# Fitting a minibinder to a Streptomyces polyketide cyclase

The starting design is a helical minibinder of 65 residues, set against a polyketide cyclase from Streptomyces.

Target sequence: MSDERFEVAREIAAPPARVFALLTDPRGHVSIDSSGMLQSADGERVAKAGDSFVVHMDREALNDRPMGRYDVTVVITAYDEDALIEWTPVSPELKPDIDHRYGYVLRATPTGTHVTSYYDWSQIHERYRAAGIFPILQESALRATLGILARTVENPA

Starting binder sequence: ESAIEKFKKLIKEFPPESMDTKERFKRVAIMLDLLQEAQKKNEDPEDIKEARKDLKEVMKFELIF

Computed backbone of the complex, before any changes:
């Protein structure tokens, strides 16, 4: 495991296409969010690097600070059908881009899909590295979201 | 007024009352600049340490997916 990267993995009892279909749908990310902060999302299903969508966040869901609502633009940075989706959150007001990355790697198995969830801050821009505030989440957040992903795709409505 | 003193005012007033996403990220960008200015000017290291901690808490949930 490289420095400045978290990875968590599990087997999910669903084919790669079913897992990937949820992860390419902006509303899919809302449905598996472990923080409760993702309230809704606007955008079309993503299909390639460079595609983007907007998520509407509300920090009140954490009940920790009165921080309110805000939007995040999600830009896809790597894409391989049924195998890889990676993205970075961006804001026009935070330039240059931070360039920390979130993603999922999928590999077909005899019983379903081996899914790796990751957070990678190894390539963050020096402006943000110098501030000394990364990583901005803990590995347990990835594990929690991955658990909800598994439950969701194994038990479709 | 020092960069740290300006930072402390902004962090105390965060989030902005307007709840405007652009204003939130604009203020985050300003706080980042003030923290870097304080570091370059070698302002009080304990104040810089606390400012870094405060900014990390703000950005931890502003930049999560």
């Amino acid at each position: 495991m490289s420095d400045e990267r978290f990875e968590v993995a599990r087997e999910i009892a669903a084919p790669p296409a079913r897992v990937f279909a949820l992860l390419t749908d902006p509303r899919g990310h809302v449905s598996i969010d472990s923080s409760g902060m993702l309230q809704s999302a606007d955008g079309e299903r993503v299909a390639k690097a460079g595609d983007s969508f907007v998520v509407h966040m509300d920090r009140e869901a954490l009940n920790d600070r009165p921080m309110g609502r805000y939007d995040v633009t999600v830009v896809i940075t790597a894409y391989d059908e049924d195998a890889l989706i990676e993205w970075t959150p961006v804001s026009p007001e935070l330039k240059p881009d931070i360039d920390h990355r979130y993603g999922y790697v999928l590999r077909a198995t005899p019983t379903g899909t081996h899914v790796t969830s990751y957070y990678d801050w190894s390539q963050i821009h020096e402006r943000y590295r110098a501030a000394g505030i990364f990583p901005i989440l803990q590995e347990s957040a990835l594990r929690a979201t991955l658990g909800i992903l598994a439950r969701t795709v194994e038990n479709p409505a | 007024e020092s960069a740290i003193e300006k930072f402390k005012k902004l962090i105390k007033e965060f989030p902005p009352e307007s709840m405007d996403t652009k204003e939130r990220f604009k203020r985050v960008a300003i706080m980042l600049d003030l923290l870097q200015e304080a570091q370059k000017k070698n302002e009080d290291p304990e104040d810089i340490k606390e400012a870094r901690k405060d900014l990390k808490e703000v950005m931890k949930f502003e930049l999560i997916f």

The binder's second helix supplies much of the interface. Its F25 lies against target S91, E93 and L94, its L32 meets target Y128, and its D33 forms a salt bridge with target R127. In the third helix, R52, K56 and M59 gather around target I133. Binder loop residues F14 and P15 rest on target M67, while L63 in the tail reaches target I136.

All structures and binding effects described here are computed, not measured. Each step alters the working design, the best one so far. Residues belong to the binder unless marked as the target's.

## Step 1: F61L/E62R/F65W

Predicted affinity after F61L/E62R/F65W is probably reduced, and the starting design stays. In the tail, the larger W65 gains packing against target H29, L38 and W87. In the third helix, L61 keeps the backbone hydrogen bond to target Y70, while R62 only grazes the target. These contacts do not explain the apparent decline.

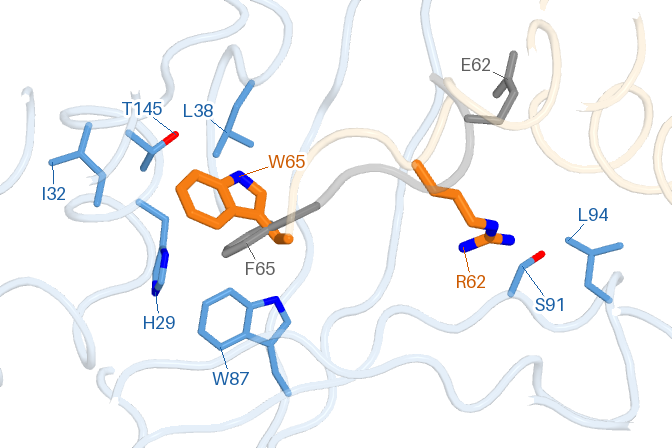
F65W and E62R near target H29, L38, W87 and L94, with old side chains gray, new ones orange and target residues blue. Dashes in these pictures mark polar contacts in a single prediction; only those that persist from model to model count as bonds in the text.

## Step 2: R24K/F25Y

R24K/F25Y is expected to improve binding, and both substitutions enter the working design. On the second helix, K24 keeps arginine's hydrogen bond to the backbone of target M67 and adds one to that of target R69. Y25 occupies the same patch as phenylalanine, where a hydroxyl may suit the polar target residues S91 and E93. Either substitution could account for the gain.

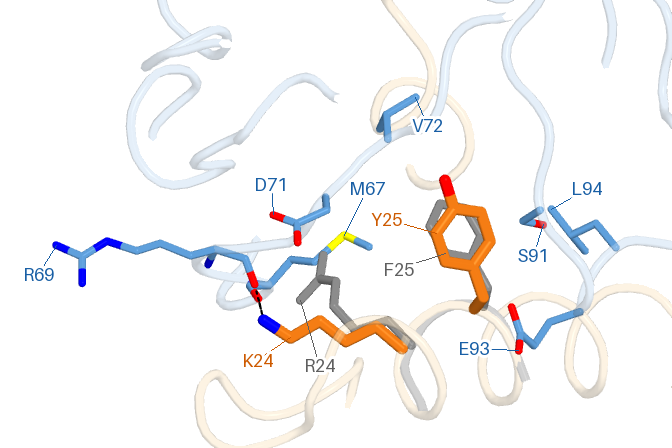
F25Y and R24K with target M67, R69, S91, E93 and L94.

## Step 3: Q36A/F65Y

Bearing Q36A/F65Y, the binder is predicted to bind more strongly, and the pair is carried forward. In the working design, F65 lies among target Y102, L137, A141, L142 and T145. Tyrosine preserves this largely nonpolar packing, touches target S35 and hydrogen-bonds to target S34, although a backbone bond to target Y104 lapses.

On the second helix, A36 gives up glutamine's contacts with target R127 and A131. The added hydroxyl is a plausible source of the gain, but the two effects are not separated.

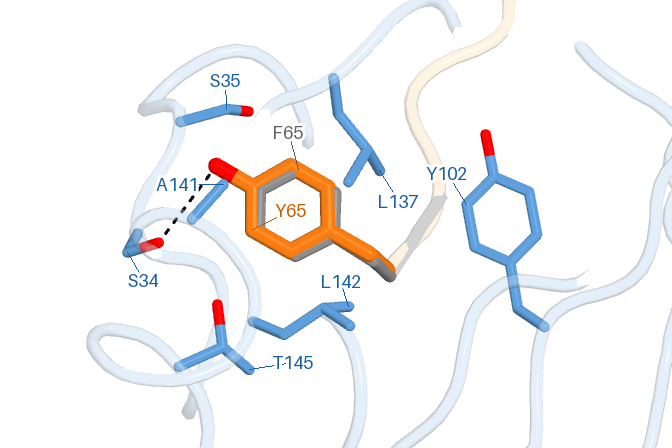
F65Y among target S34, S35, Y102, L137 and L142.

## Step 4: K56Q/F61K/L63V

Computed affinity after K56Q/F61K/L63V is greatly reduced, and the set is dropped. F61 packs against target M67 and Y70, whereas lysine turns toward target M37 and R59, bringing a positive charge near an arginine. The shorter V63 keeps target I136 but exchanges target M37 and L137 for Y102. Q56 stays on target I133. Poorer hydrophobic packing where the third helix meets the tail is a reasonable inference.

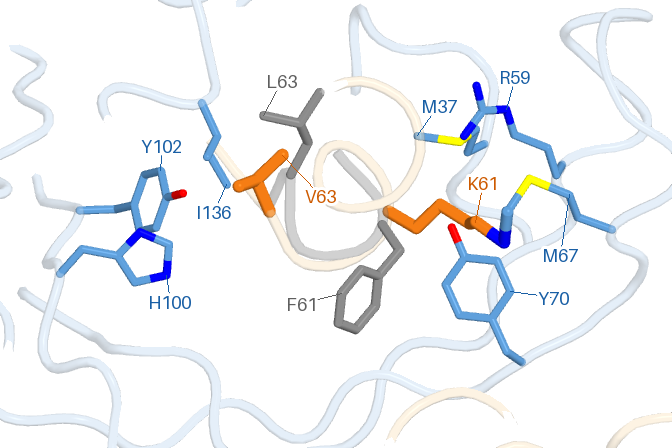
F61K and L63V with target M37, R59, M67, Y70 and I136.

## Step 5: A29L/Q39R/R52K

The prediction for A29L/Q39R/R52K is better binding, and this becomes the working design. A29 offers only a backbone hydrogen bond to target R127; leucine reaches from the second helix to target L94, R127 and Y128, plausibly filling space that alanine leaves empty.

Farther along, Q39 scarcely reaches target A130, while R39 bonds to its backbone and rests on target A131. K52 loses arginine's bond to target A131 and lies against target G132 and I133. The credit belongs to the set as a whole.

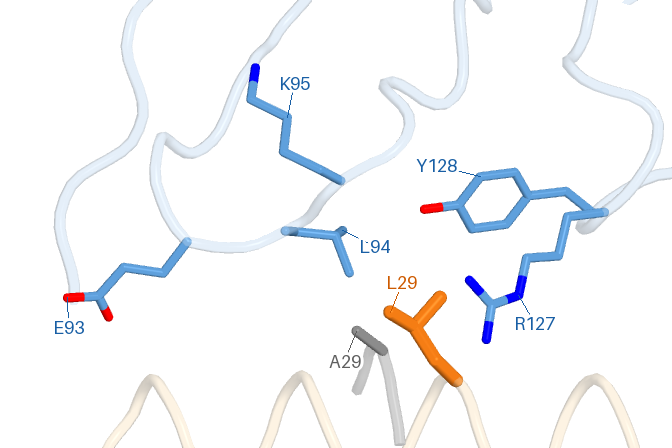
A29L beside target L94, R127 and Y128.

## Step 6: K52P/L55N

With K52P/L55N, the binder is modelled as binding far less strongly, so the working design stands. Both original side chains pack against target I133, and neither replacement does. Proline lacks the amide hydrogen needed within a helix, and asparagine is a poor partner for isoleucine. The pair may therefore distort the third helix as well as remove its packing.

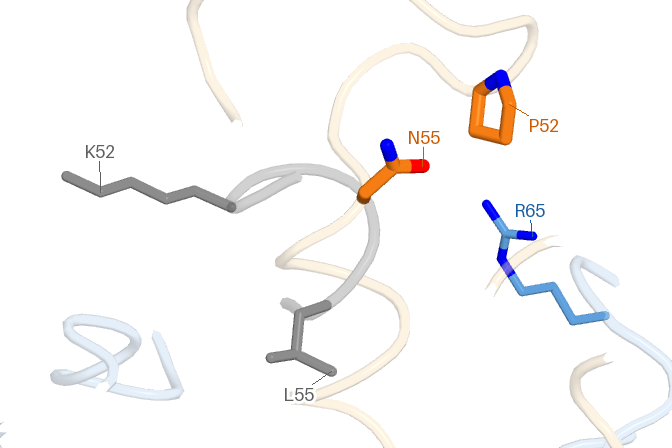
K52P and L55N near target R65, with the old binder superimposed on the new pose.

## Step 7: I11Y/F14L/I64Y

Predicted affinity falls after I11Y/F14L/I64Y, and none is kept. I64 sits in a hydrophobic cluster of target L38, M57, V72 and V74, with a backbone hydrogen bond to target W87. Tyrosine loses these contacts, suggesting that it is too bulky for the site. L14 also loses phenylalanine's packing on target M67, while Y11, in the first helix, remains against target R65.

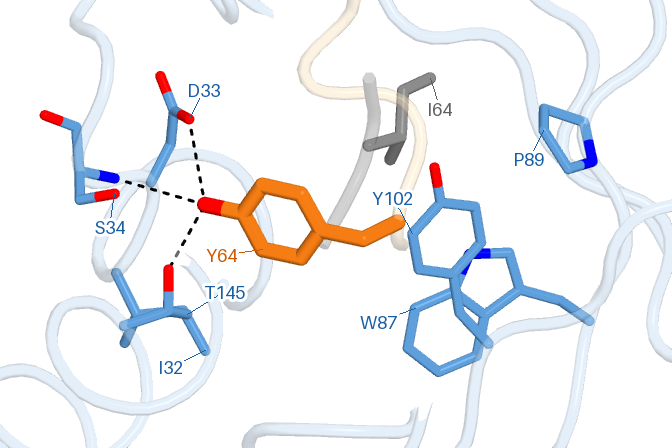
I64Y with target D33, S34, W87, Y102 and T145.

## Step 8: A36N/E57Y

A36N/E57Y is expected to make binding much worse and is set aside. E57, in the third helix, forms a salt bridge with target R65 but lies near the negative target D64. Tyrosine replaces that repulsion with a hydrogen bond at the cost of the bridge. N36 adds bonds to the backbone of target R127 and A131. The new bonds may not repay the lost ion pair and the cost of taking polar groups out of water.

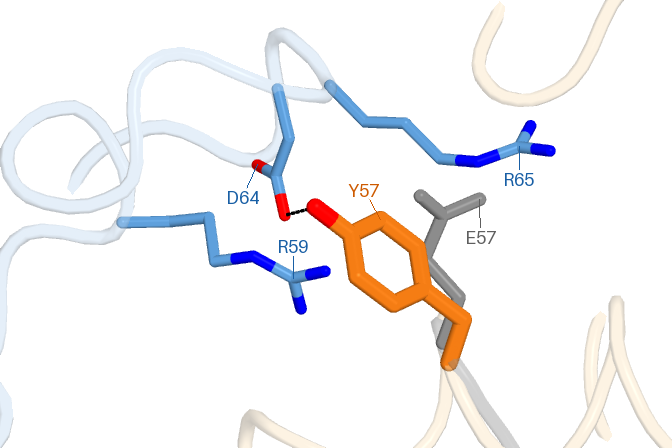
E57Y beside target R59, D64 and R65.

## Step 9: A36N/K60L

Bearing A36N/K60L, the binder is predicted to bind less strongly, and the working design is unchanged. N36 touches target A130 as alanine does, and L60, in the third helix, touches target L62 as lysine does. The packing offers little explanation, though M59 loses target I133. Removing a positive charge near target D64 could contribute, as could the asparagine.

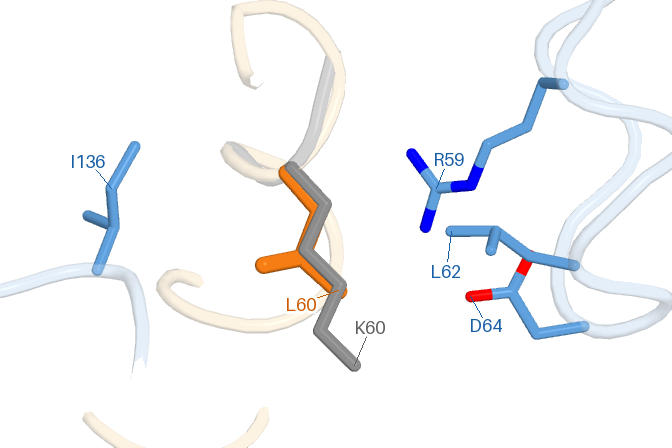
K60L with target R59, L62, D64 and I136.

## Step 10: L29N/L32M/L55I

Modelled affinity drops sharply after L29N/L32M/L55I, so the leucines stay. N29 makes hydrogen bonds to target E93 and R127 but abandons leucine's packing on target L94 and Y128. M32 retains target Y128 and adds target I133, which I55 also still touches. Lost nonpolar contact at position 29 is the most visible candidate, although the other shape changes may matter.

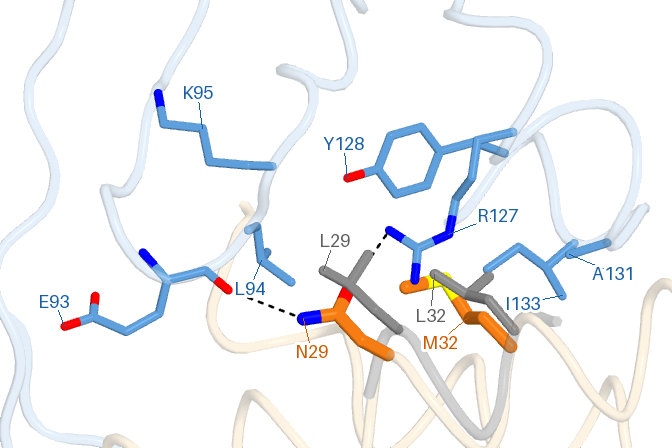
L29N and L32M among target E93, L94, R127, Y128 and I133.

## Step 11: L29V/K60E

The prediction for L29V/K60E is worse binding, and the pair is discarded. Valine is hydrophobic but shorter than leucine, reaching target R127 without L94 or Y128. E60 loses lysine's packing on target L62 and places a negative charge near target D64. Insufficient reach and charge repulsion are both plausible costs.

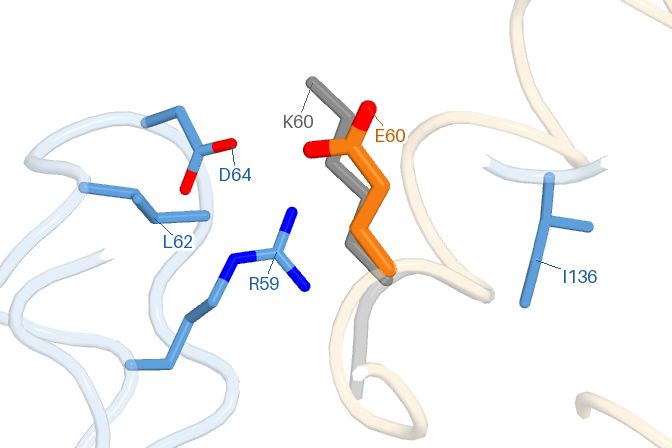
K60E near target R59, L62 and D64.

## Step 12: T21Y/F61Q

With T21Y/F61Q, the binder is computed to bind more weakly, and neither is retained. On the second helix, Y21 packs against target Y70 and E93, which threonine only brushes. Q61, however, leaves phenylalanine's site on target Y70 and L94 for target I136, and its backbone bond moves to target Y102. As in steps 1 and 4, losing the aromatic ring may be costly, though it is never removed alone.

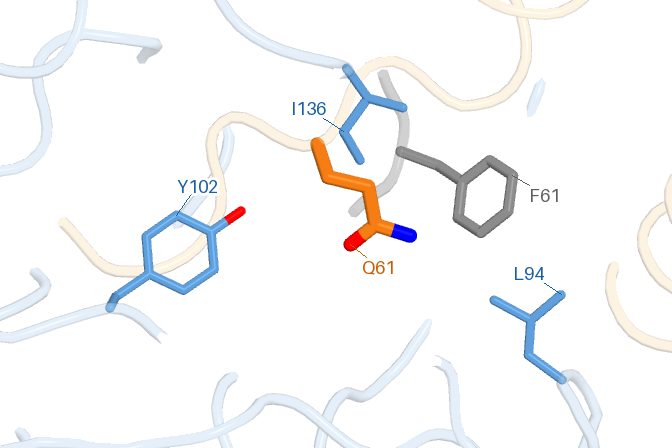
F61Q with target L94, Y102 and I136, the old binder overlaid on the new pose.

## Step 13: M59F/E62L

Predicted affinity after M59F/E62L is essentially unchanged, and the working design stays. F59 retains methionine's contacts with target Y128, I133 and I136 and adds target I98. L62 keeps target L94 and the backbone bond to target Y102, but loses target I98 and the hydrogen bond to target S91. The effects may be small, or they may cancel.

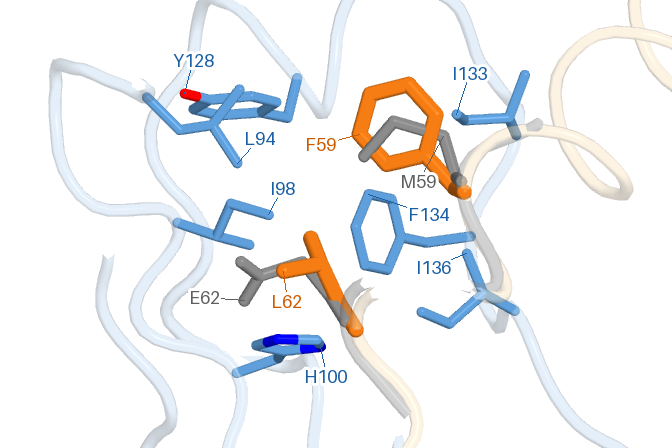
E62L and M59F among target L94, I98, Y128, I133 and I136.

## Step 14: D33E/D54I

D33E/D54I is expected to weaken binding and is not adopted. The longer E33 preserves the salt bridge to target R127, and position 54, in the third helix, hardly meets target R65 with either side chain. These contacts leave the decline unexplained, although elsewhere M59 loses target Y128.

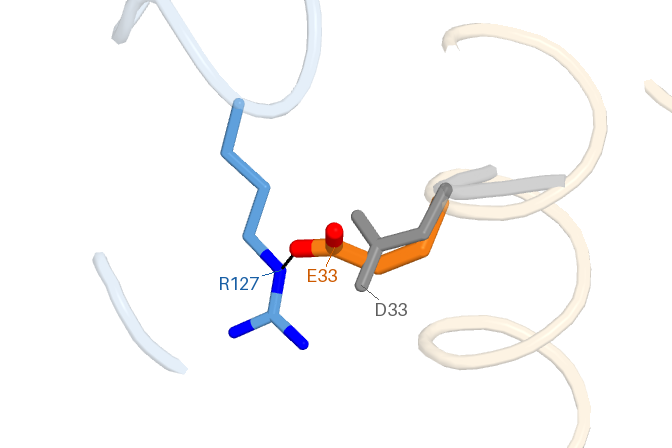
D33E beside target R127.

## Step 15: F14W/L32R/V58K

Bearing F14W/L32R/V58K, the binder is predicted to bind far more weakly, and the set is rejected. In the working design, F14 rests on target M67, L32 on target Y128 and V58 on target R65. The variant cannot be placed reliably, so its contacts are unknown. Extra loop bulk, or new positive charges near target R127 and R65, could be responsible.

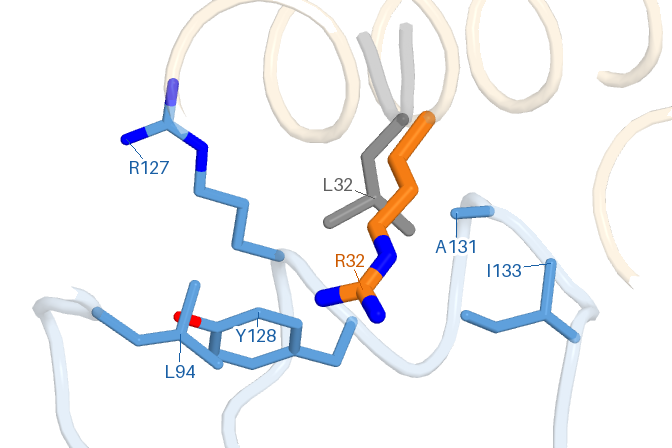
L32R with target L94, R127, Y128, A131 and I133.

## Step 16: I11V/K56R

Computed affinity after I11V/K56R is about the same, and the working design is retained. V11 keeps the backbone hydrogen bond to target R65 without isoleucine's packing. R56 still lies on target I133, bonding to its backbone instead of that of target P135. Both conservative changes preserve part of the original interaction, which may explain the tolerance.

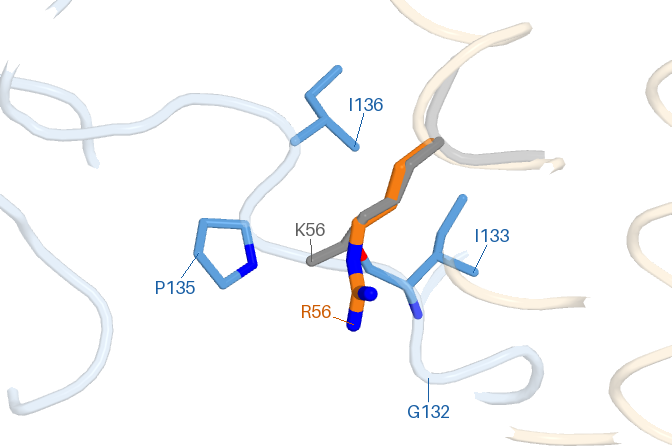
K56R near target G132, I133, P135 and I136.

## Step 17: L63M/I64V

L63M/I64V is expected to leave binding much as it is, and is not carried forward. M63 keeps target I136 and L137 and adds target M37. V64 retains target L38, V72 and the backbone bond to W87, exchanging target M57 and V74 for P89. The tail appears to accept this modest reshaping of its nonpolar side chains.

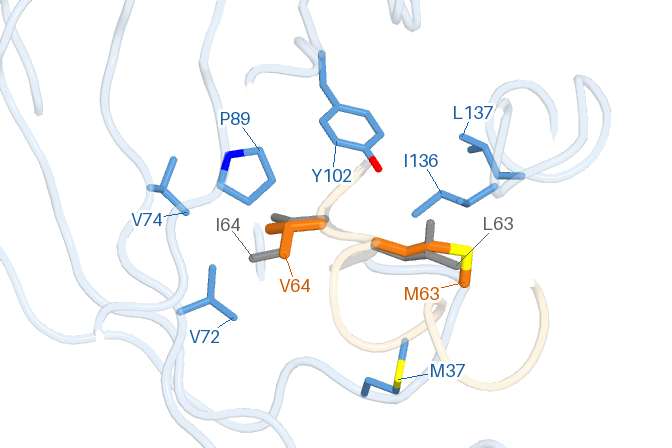
I64V and L63M among target M37, V72, P89, I136 and L137.

## The resulting design

The best design is the one reached in step 5, carrying R24K/F25Y/A29L/Q36A/Q39R/R52K/F65Y. Its predicted binding is far better than that of the starting design, and its interface is modelled with confidence.

Final binder sequence: ESAIEKFKKLIKEFPPESMDTKEKYKRVLIMLDLLAEARKKNEDPEDIKEAKKDLKEVMKFELIY

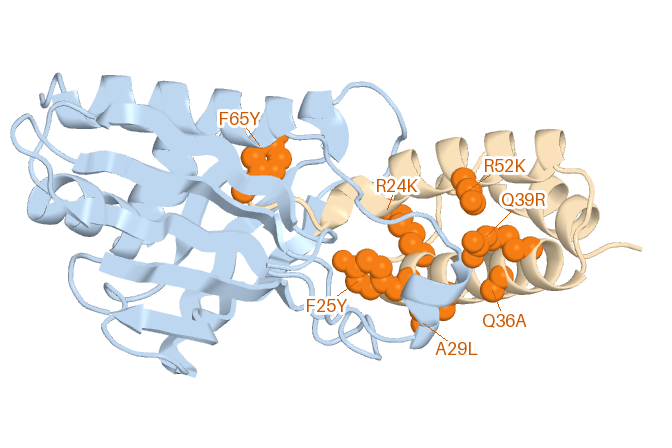
The final complex, with the target pale blue, the binder pale orange and side chains that differ from the start as orange spheres.

## What the target wants from a binder

The predictions favor well-sized nonpolar side chains bordered by polar contacts. Because substitutions come in groups, each positional preference is an inference.

On the second helix, they favor tyrosine at 25, a leucine at 29 that spans target L94 and Y128, and leucine at 32, accompanied by K24, D33, a small A36 and R39. On the third, K52, L55, a basic residue at 56 and a large nonpolar one at 59 cover target I133. An acidic residue at 57 pairs with target R65, lysine suits position 60, and an aromatic ring at 61 meets target Y70. In the tail, the preference is for leucine or methionine at 63, a compact branched residue at 64 and tyrosine at 65.

The predictions argue against proline within the third helix, polar replacements at 29, 32, 55 or 61, a negative charge at 60 and a bulky ring at 64. They give no support to adding hydrogen bonds at the expense of established hydrophobic packing or the salt bridge to target R65.